# Mutating an antibody Fv against a bacterial lactoylglutathione lyase family enzyme

The target is a bacterial enzyme of the catechol 2,3-dioxygenase-like lactoylglutathione lyase family.

Target sequence: MLGNLDARPTLGVRDLAAARAFYEGKLGLSVKDDHMPGTVVYKAGQGELFVYESRFAGTNQATAASWNAGAELGAIVAGLRAKGVAFEHYELPGMRLEGDIHVGEGMRIAWFKDPDGNILALGAGG

Starting antibody Fv: VH: QVQLQQSGADLVRPGASVKLSCTASGFTFTSYFIHWVKQRPEQGLEWIGRIYPRDGDTKYAPKFQDKATLTADTSSNTAYLQLSSLTSEDTAVYYCGRMDKTGSWGQGTTLTVSS VL: DIVMTQSQKLMSTSVGDRVSITCKASQIVFNLLAWYQQKPGQSPKPLIYLISLRATGVPDRFTGSGSGTDFTLTINNVQSDDLADYFCLQGFQWPRTFGAGTKLELK

Computed backbone of the complex, before any changes:
């Protein structure tokens, strides 16, 4: 039943103003809509990213959303680093770090966090 | 000190058009949706539509699709609600606002449509 | 359009009382439900958003609850300053729609 419906990644944040500074100011996302107080909807390619205020923000340790950056991965990582985004460095089997990018197994992946600790990823390859 | 200052009360004849204004200060005008709401004592609150000033994107409630036109002027930080083909049903108080947790709404503009 | 029904149009109360104002949506609105307060001669102000989060400056005695289609605004220890009209609003579907309102007055 759900296979014909668009899925919308949904993120909890503690403070919408801080989240907007990060997602709009650093990540460059464009606002698409608001549903009500405490919410914002961003354009994300052909889809949407829904962000709302929640007291449970930052309690998940899994990747919350990812972007396929393709050939632009290196340039995007450099640009985000220049805006003050700190990239996570993980020890992963079969992968090595080249700067902020984990490389191996035919993949290139960078991870970073939003202000509340939501884990976000940029990938290429596969 | 987020503020939305609305234009003053207006008395207009049926069939005319009117343009109500809503001037913003104390926040980045291009970063927030401006919503418009109609209030009549016996009909309650009705959402008219909203505009995003950065790109002029609008949405309207279906009943206002052919009645209302929302625009924004980023050089003057002013949002506008234009109402056309006025009838007595358009007599109401009109609010502009940000529909966020800070409660930043204008003071309202009373429109009276009378022959 | 989603219809928001507030079956209580007028409620009489006394200072210090606990009051519950109800709102029913004609379909599921998930957590996209807010409450607005409007005092005489003033514009509406947000009171509660996302069912249970208090807007800026709203005291703890205002609480929101509910799920799905049935929602409640509870005012504990009612004060004279709380005498106002209260509206629910759904933000799930366009157009946004308000309940018809519940007026809270002193006995």
């Amino acid at each position: 039943m759900l296979g014909n419906l668009d899925a919308r990644p949904t993120l909890g944040v503690r403070d919408l103003a801080a989240a907007r500074a990060f997602y709009e100011g650093k990540l460059g996302l464009s606002v698409k809509d608001d549903h009500m107080p405490g919410t914002v909807v961003y354009k994300a390619g052909q889809g949407e990213l829904f962000v709302y205020e929640s007291r449970f923000a930052g309690t998940n340790q899994a990747t919350a959303a990812s972007w396929n950056a393709g050939a632009e991965l290196g340039a995007i990582v450099a640009g985000l680093r220049a805006k003050g985004v700190a990239f996570e460095h993980y020890e992963l089997p079969g992968m090595r770090l080249e700067g902020d990018i984990h490389v191996g197994e035919g993949m290139r992946i960078a991870w970073f966090k939003d202000p509340d600790g939501n884990i976000l990823a940029l990938g290429a390859g596969g | 000190q987020v503020q939305l200052q609305q234009s003053g009360a207006d008395l207009v004849r049926p069939g005319a058009s009117v343009k109500l204004s809503c001037t913003a200060s104390g926040f980045t005008f291009t970063s927030y949706f401006i919503h418009w709401v109609k209030q009549r004592p016996e009909q309650g609150l009705e959402w008219i539509g909203r505009i995003y000033p950065r790109d002029g994107d609008t949405k309207y409630a279906p009943k206002f699709q052919d009645k209302a036109t929302l625009t924004a002027d980023t050089s003057s930080n002013t949002a506008y609600l234009q109402l056309s083909s006025l009838t007595s049903e358009d007599t109401a108080v009109y609010y502009c606002g940000r529909m966020d947790k800070t409660g930043s709404w204008g003071q309202g503009t009373t429109l009276t449509v009378s022959s | 359009d989603i219809v928001m029904t507030q079956s209580q149009k007028l409620m009489s109360t006394s200072v210090g009382d606990r009051v519950s104002i109800t709102c029913k949506a004609s379909q599921i609105v998930f957590n996209l439900l807010a409450w607005y307060q409007q005092k005489p001669g003033q514009s509406p102000k947000p009171l509660i958003y996302l069912i249970s989060l208090r807007a800026t400056g709203v005291p703890d005695r205002f609480t929101g609850s509910g799920s799905g289609t049935d929602f409640t605004l509870t005012i504990n220890n009612v004060q004279s300053d709380d005498l106002a009209d209260y509206f629910c609003l759904q933000g799930f579907q366009w157009p946004r729609t308000f309940g018809a309102g519940t007026k809270l007055e002193l006995k």

The site centers on a target loop from S30 to G38, where acidic D33 and D34 lead into H35 and the nonpolar M36 and P37. Nearby on the target are T39, Y52 and E53 in strands, R55 in another loop, and R20 in a helix. Numbering runs sequentially along each chain rather than following an antibody scheme.

All structures and binding effects here come from a prediction model, not from experiments. Each trial mutates the parent sequence, meaning the best design so far.

## Trial 1: heavy-chain M99Y

Heavy-chain M99, in CDR-H3, only grazes target D34, M36 and P37. Changing it to tyrosine is predicted to stabilize the complex, and M99Y enters the parent sequence.

Y99 lies against the whole target stretch from D34 to P37, so its broad ring probably fills space that methionine leaves open. Heavy-chain Y32 also gains packing with target R20, and light-chain A34 with target M36.

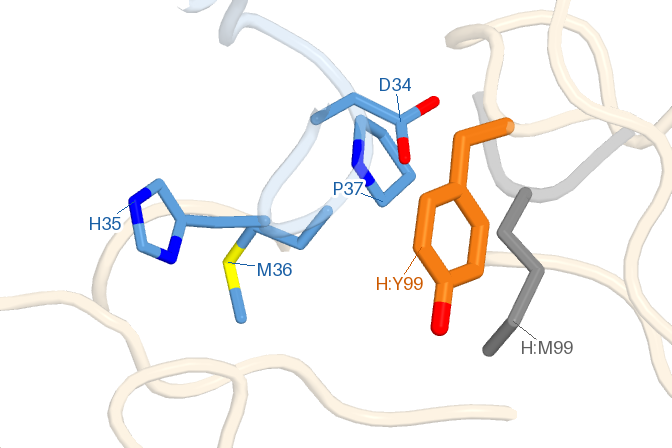
Heavy-chain M99Y, with the old side chain in gray, the new one in orange, and target D34, H35, M36 and P37 in blue. In every panel, a dashed line is a polar contact in that particular model; the text goes by what most predictions agree on, which may be fewer bonds.

## Trial 2: heavy-chain Y32F/F33M, light-chain L50Y

In CDR-H1, Y32 rests against target R20 and F33 covers target V31 through D34. In CDR-L2, L50 contacts target M36, G38, T39, Y52 and E53. Together these mutations are predicted to destabilize the complex greatly, and the parent sequence stays.

No reliable pose emerges. Tyrosine may be too bulky for leucine's closely surrounded position, but any of the mutations could be responsible.

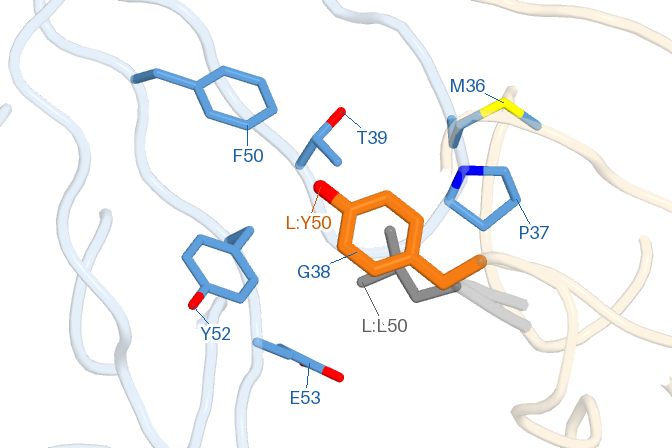
Light-chain L50Y beside target M36, G38, T39, Y52 and E53.

## Trial 3: heavy-chain Y52T/D100Y

Heavy-chain Y52, in CDR-H2, leans on target V31, while D100 in CDR-H3 brushes target P37. The pair is predicted to destabilize the complex severely and is dropped.

The model cannot place this variant with confidence. Threonine might be too short to cover the valine, or the new tyrosine might crowd the target loop.

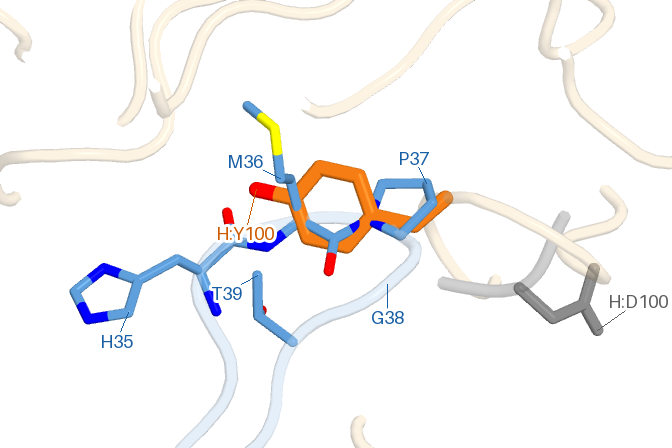
Heavy-chain D100Y laid onto the parent's pose, near target H35 through T39.

## Trial 4: light-chain Y49W/L50F/S52V

Light-chain framework residue Y49 contacts target P37 and G38 and hydrogen bonds to target E53. In CDR-L2, L50 sits against the target patch around M36 and T39, and S52 just reaches target R55. The combination is predicted to destabilize the complex sharply, so it is discarded.

The pose is too uncertain to read. Enlarging two adjacent side chains could overfill this area, and tryptophan lacks tyrosine's hydrogen-bonding hydroxyl.

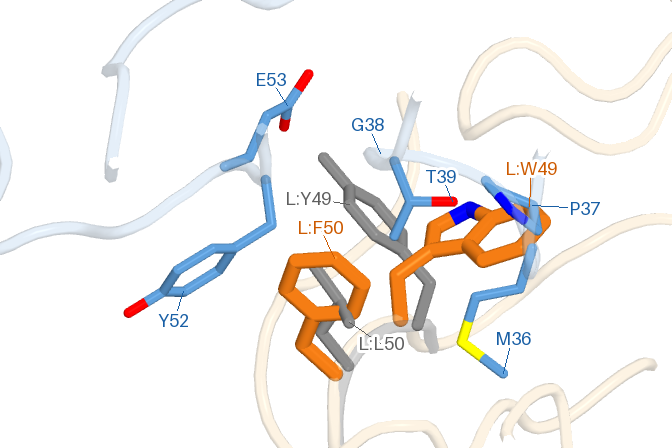
Light-chain Y49W/L50F laid onto the parent's pose, with target M36 through T39, Y52 and E53.

## Trial 5: heavy-chain D100N, light-chain L53Q

Heavy-chain D100 has marginal contact with target P37, and L53 in CDR-L2 packs against target E53. These mutations are predicted to destabilize the complex and are not kept.

N100 remains marginal, while light-chain Q53 only skims target E53, S54 and R55. Losing leucine's nonpolar packing is a plausible cause, though this trial does not separate it from the lost charge.

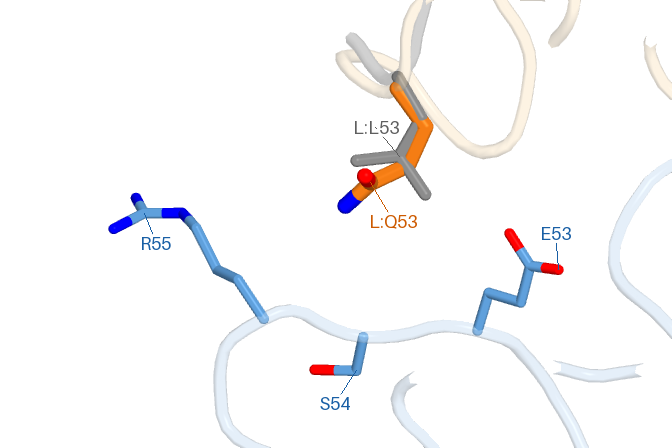
Light-chain L53Q alongside target E53, S54 and R55.

## Trial 6: heavy-chain Y32W, light-chain S52D/W94Y

Heavy-chain Y32 contacts target R20, light-chain S52 grazes target R55, and W94 in CDR-L3 lies against target D33. This set is predicted to stabilize the complex, and all three mutations join the parent sequence.

Light-chain D52 forms a salt bridge and a backbone hydrogen bond with target R55. Y94 keeps the packing on target D33 and adds a hydrogen bond, while W32 meets target R20 only lightly. Light-chain R96 trades a hydrogen bond to target H35 for a salt bridge with target D33. Better polar pairing may explain the gain, but no single mutation can claim it.

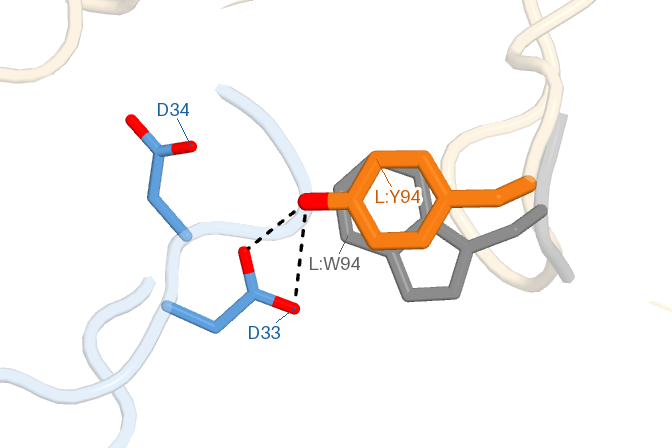
Light-chain W94Y next to target D33 and D34.

## Trial 7: heavy-chain Y52L

Leucine replaces the heavy-chain tyrosine that rests on target V31. Predicted stability is about the same, so the parent sequence stands.

L52 scarcely reaches the valine, and heavy-chain K101 picks up a salt bridge with target D15. The aromatic ring appears dispensable here.

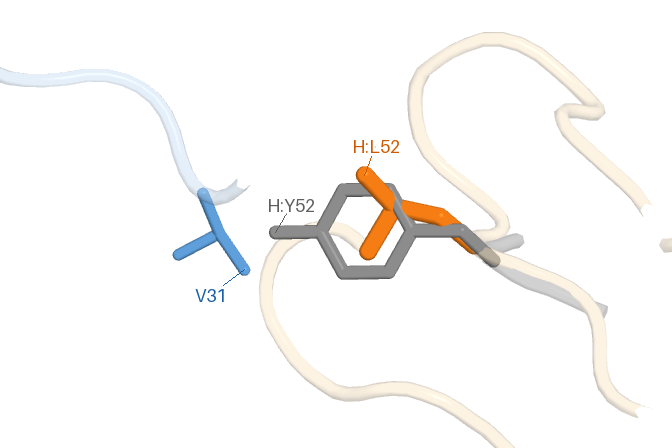
Heavy-chain Y52L beside target V31.

## Trial 8: heavy-chain Y52R, light-chain N31F/F92H

Heavy-chain Y52 contacts target V31. N31 in CDR-L1 brushes target Y52, as F92 in CDR-L3 does target H35. The mutations are predicted to leave stability essentially unchanged, and none is retained.

R52 hydrogen bonds to the backbone of target K32, F31 packs against target F50 and Y52, and H92 stays peripheral. Losses may offset these gains, since light-chain L50 leaves target Y52 and light-chain R96 loses its salt bridge.

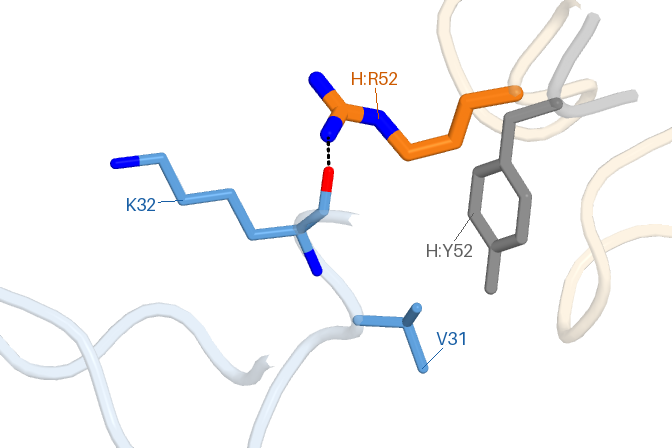
Heavy-chain Y52R with target V31 and K32.

## Trial 9: light-chain G91P/Y94G

In CDR-L3, the backbone of G91 hydrogen bonds to target H35, and Y94 both packs and hydrogen bonds with target D33. This pair is predicted to destabilize the complex greatly and is set aside.

There is no trustworthy pose to inspect. Proline restricts the backbone and glycine removes an entire side chain, so either could disrupt this loop's fit.

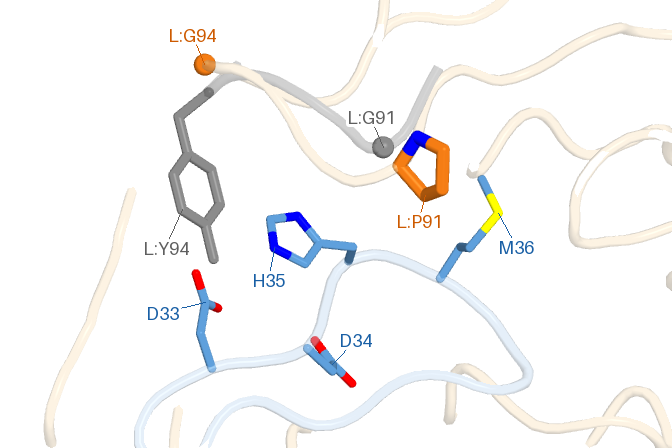
Light-chain G91P/Y94G laid onto the parent's pose, with target D33 through M36.

## Trial 10: heavy-chain Y99M, light-chain L32F

Heavy-chain Y99 spans target D34 through P37, and L32 in CDR-L1 contacts target H35 and M36. The changes are predicted to destabilize the complex by a wide margin, and the parent sequence holds.

M99 only grazes target M36 and P37. F32 keeps leucine's contacts and adds target F50, but light-chain A34 loses target M36. Given trial 1, removing the tyrosine probably does much of the damage, although L32F may contribute.

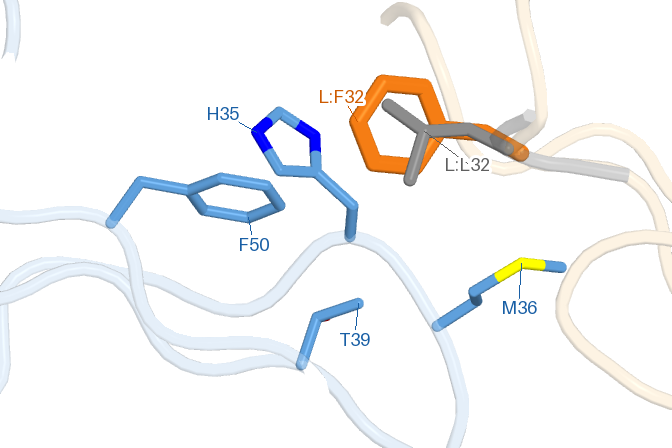
Light-chain L32F among target H35, M36, T39 and F50.

## Trial 11: heavy-chain F33L/Y52L

Heavy-chain F33 covers target V31 through D34, sharing V31 with heavy-chain Y52. Two leucines here are predicted to stabilize the complex, and both enter the parent sequence.

They divide the surface: L33 takes target D33 and D34, and L52 takes target V31 and K32. Since Y52L alone changes little, the gain seems to need F33L, by itself or in partnership. A smaller residue at 33 may let L52 settle closer.

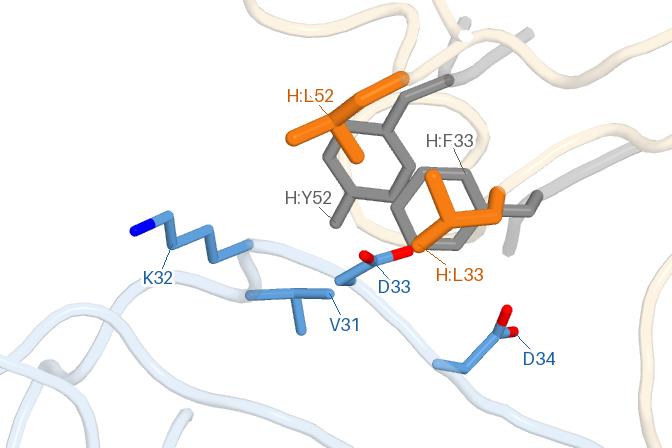
Heavy-chain F33L/Y52L along target V31 through D34.

## Trial 12: heavy-chain R54T, light-chain L33M/D52T

R54 in CDR-H2 hydrogen bonds to the backbone of target V31. Light-chain L33, in CDR-L1, skims target M36, and light-chain D52 pairs with target R55. Predicted stability hardly moves, and the parent sequence is retained.

T54 makes no lasting contact, M33 remains marginal, and T52 loses the bonds to target R55. The contacts do not explain why this costs so little, but the result suggests that the salt bridge is not essential.

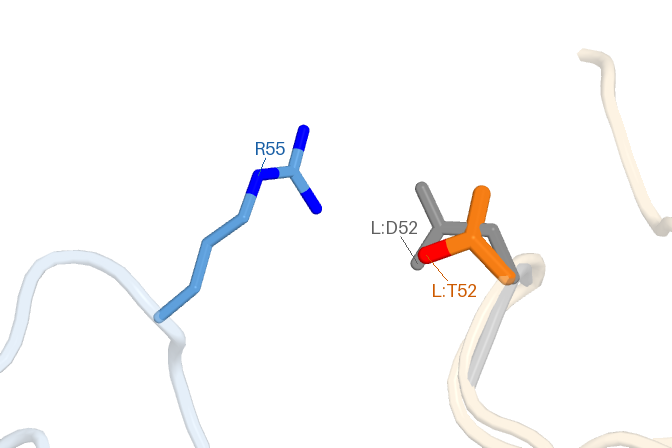
Light-chain D52T beside target R55.

## Trial 13: light-chain L32M/L50R/D52N

Light-chain L32 contacts target H35 and M36, L50 covers target M36, G38 and T39, and D52 pairs with target R55. These mutations are predicted to destabilize the complex severely and are rejected.

M32 keeps the same partners, R50 loses target G38, and N52 disengages. On the heavy chain, R50 loses its salt bridge to target D33, and Y99 loses target M36. A long, charged side chain on this largely nonpolar patch may shift the whole interface, though L50R is not tested alone.

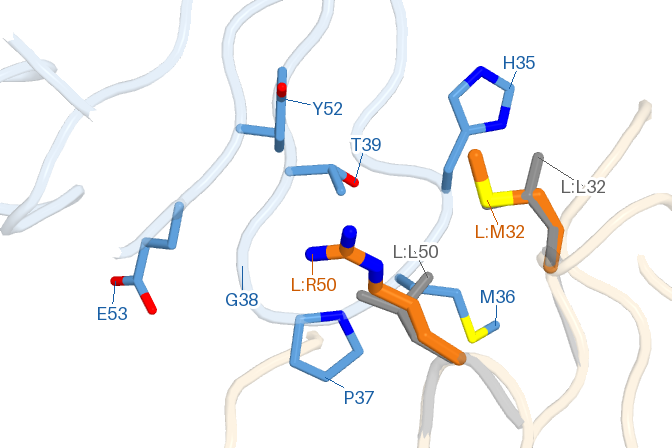
Light-chain L32M/L50R, with the old binder laid onto the new pose, near target H35 through T39.

## Trial 14: heavy-chain D100N, light-chain N31I

Heavy-chain D100 and light-chain N31 lightly touch target P37 and Y52, respectively. The complex is predicted to be about as stable as before, so neither mutation is adopted.

N100 stays marginal, I31 packs against target Y52, and heavy-chain K101 gains a salt bridge with target D15. Tolerance of D100N here points toward L53Q as the likelier problem in trial 5.

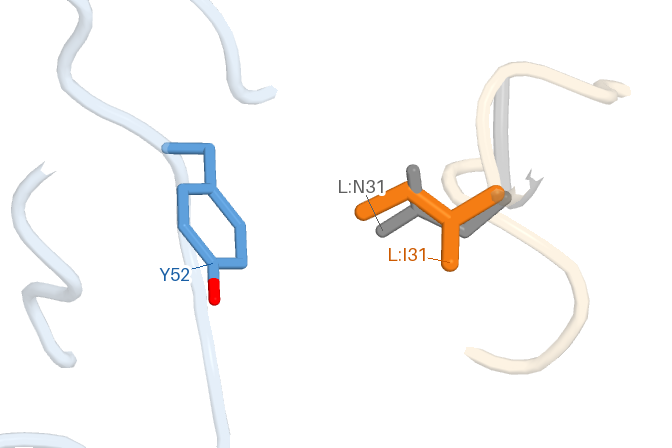
Light-chain N31I next to target Y52.

## Trial 15: heavy-chain S31T, light-chain N31G

S31 in CDR-H1 hydrogen bonds through its backbone to target R20, and light-chain N31 brushes target Y52. The prediction shows no real change in stability, leaving the parent sequence in place.

T31 preserves the bond, as one might expect of a backbone interaction. G31 has no persistent contact, but there is probably little to lose at that position.

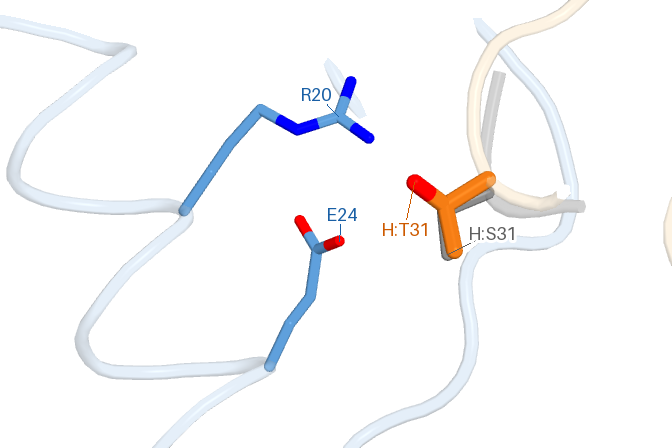
Heavy-chain S31T near target R20 and E24.

## Trial 16: light-chain L33F

Light-chain L33 makes only glancing contact with target M36. Phenylalanine is predicted neither to stabilize nor to destabilize the complex appreciably, and it is not carried forward.

The larger ring gains no packing, suggesting that this side chain contributes little to the interface. The salt bridge between heavy-chain K101 and target D15 appears again without evident benefit.

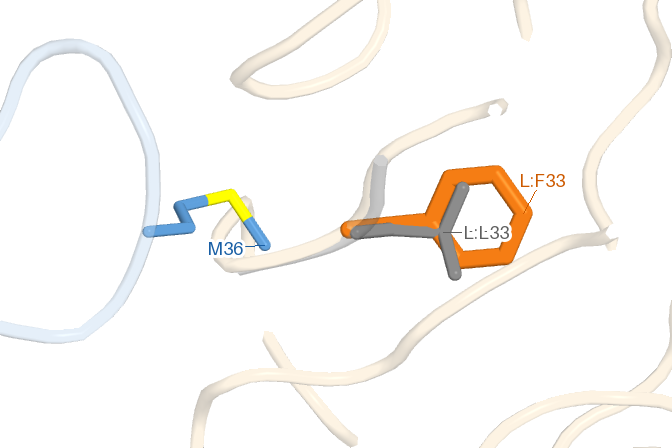
Light-chain L33F beside target M36.

## The resulting design

The best design comes from trial 11 and carries heavy-chain Y32W/F33L/Y52L/M99Y and light-chain S52D/W94Y. Together these are predicted to stabilize the complex greatly relative to the start, with a confidently modelled interface.

Final sequence: VH: QVQLQQSGADLVRPGASVKLSCTASGFTFTSWLIHWVKQRPEQGLEWIGRILPRDGDTKYAPKFQDKATLTADTSSNTAYLQLSSLTSEDTAVYYCGRYDKTGSWGQGTTLTVSS VL: DIVMTQSQKLMSTSVGDRVSITCKASQIVFNLLAWYQQKPGQSPKPLIYLIDLRATGVPDRFTGSGSGTDFTLTINNVQSDDLADYFCLQGFQYPRTFGAGTKLELK

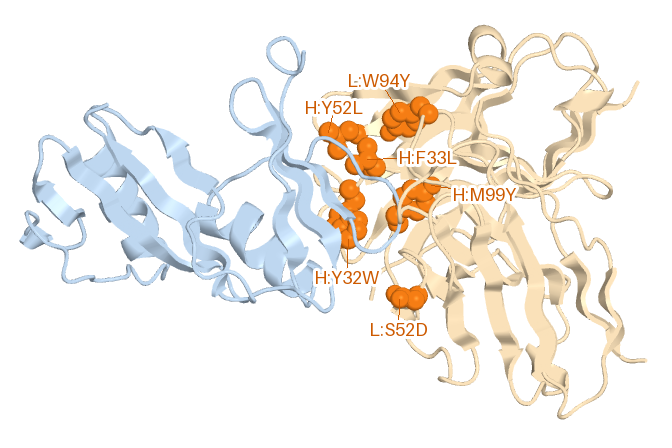
The final complex, with the target in pale blue, the binder in pale orange, and side chains that differ from the start as orange spheres.

## What this target wants from a binder

The predictions favor close coverage of the target loop from V31 to G38. The clearest preference is for tyrosine over methionine at heavy-chain 99, against target D34 through P37. Paired leucines at heavy-chain 33 and 52 suit target V31 through D34. Light-chain L32, Y49, L50 and L53 supply largely nonpolar packing around target M36, G38 and E53.

The favored design also gives the target's acids polar partners. Heavy-chain R50 and light-chain Y94 meet target D33, heavy-chain H35 meets target D34, and heavy-chain K101 and light-chain Y49 meet target E53. Light-chain D52 complements target R55 but appears replaceable, and light-chain 31 and 33 tolerate varied side chains without predicted gain.

The predictions disfavor combinations that put an aromatic residue or arginine at light-chain 50, glutamine at light-chain 53, or proline and glycine at light-chain 91 and 94, as well as heavy-chain Y52T/D100Y. Each warning comes from mutations made together, so it applies more firmly to the combination than to any one residue.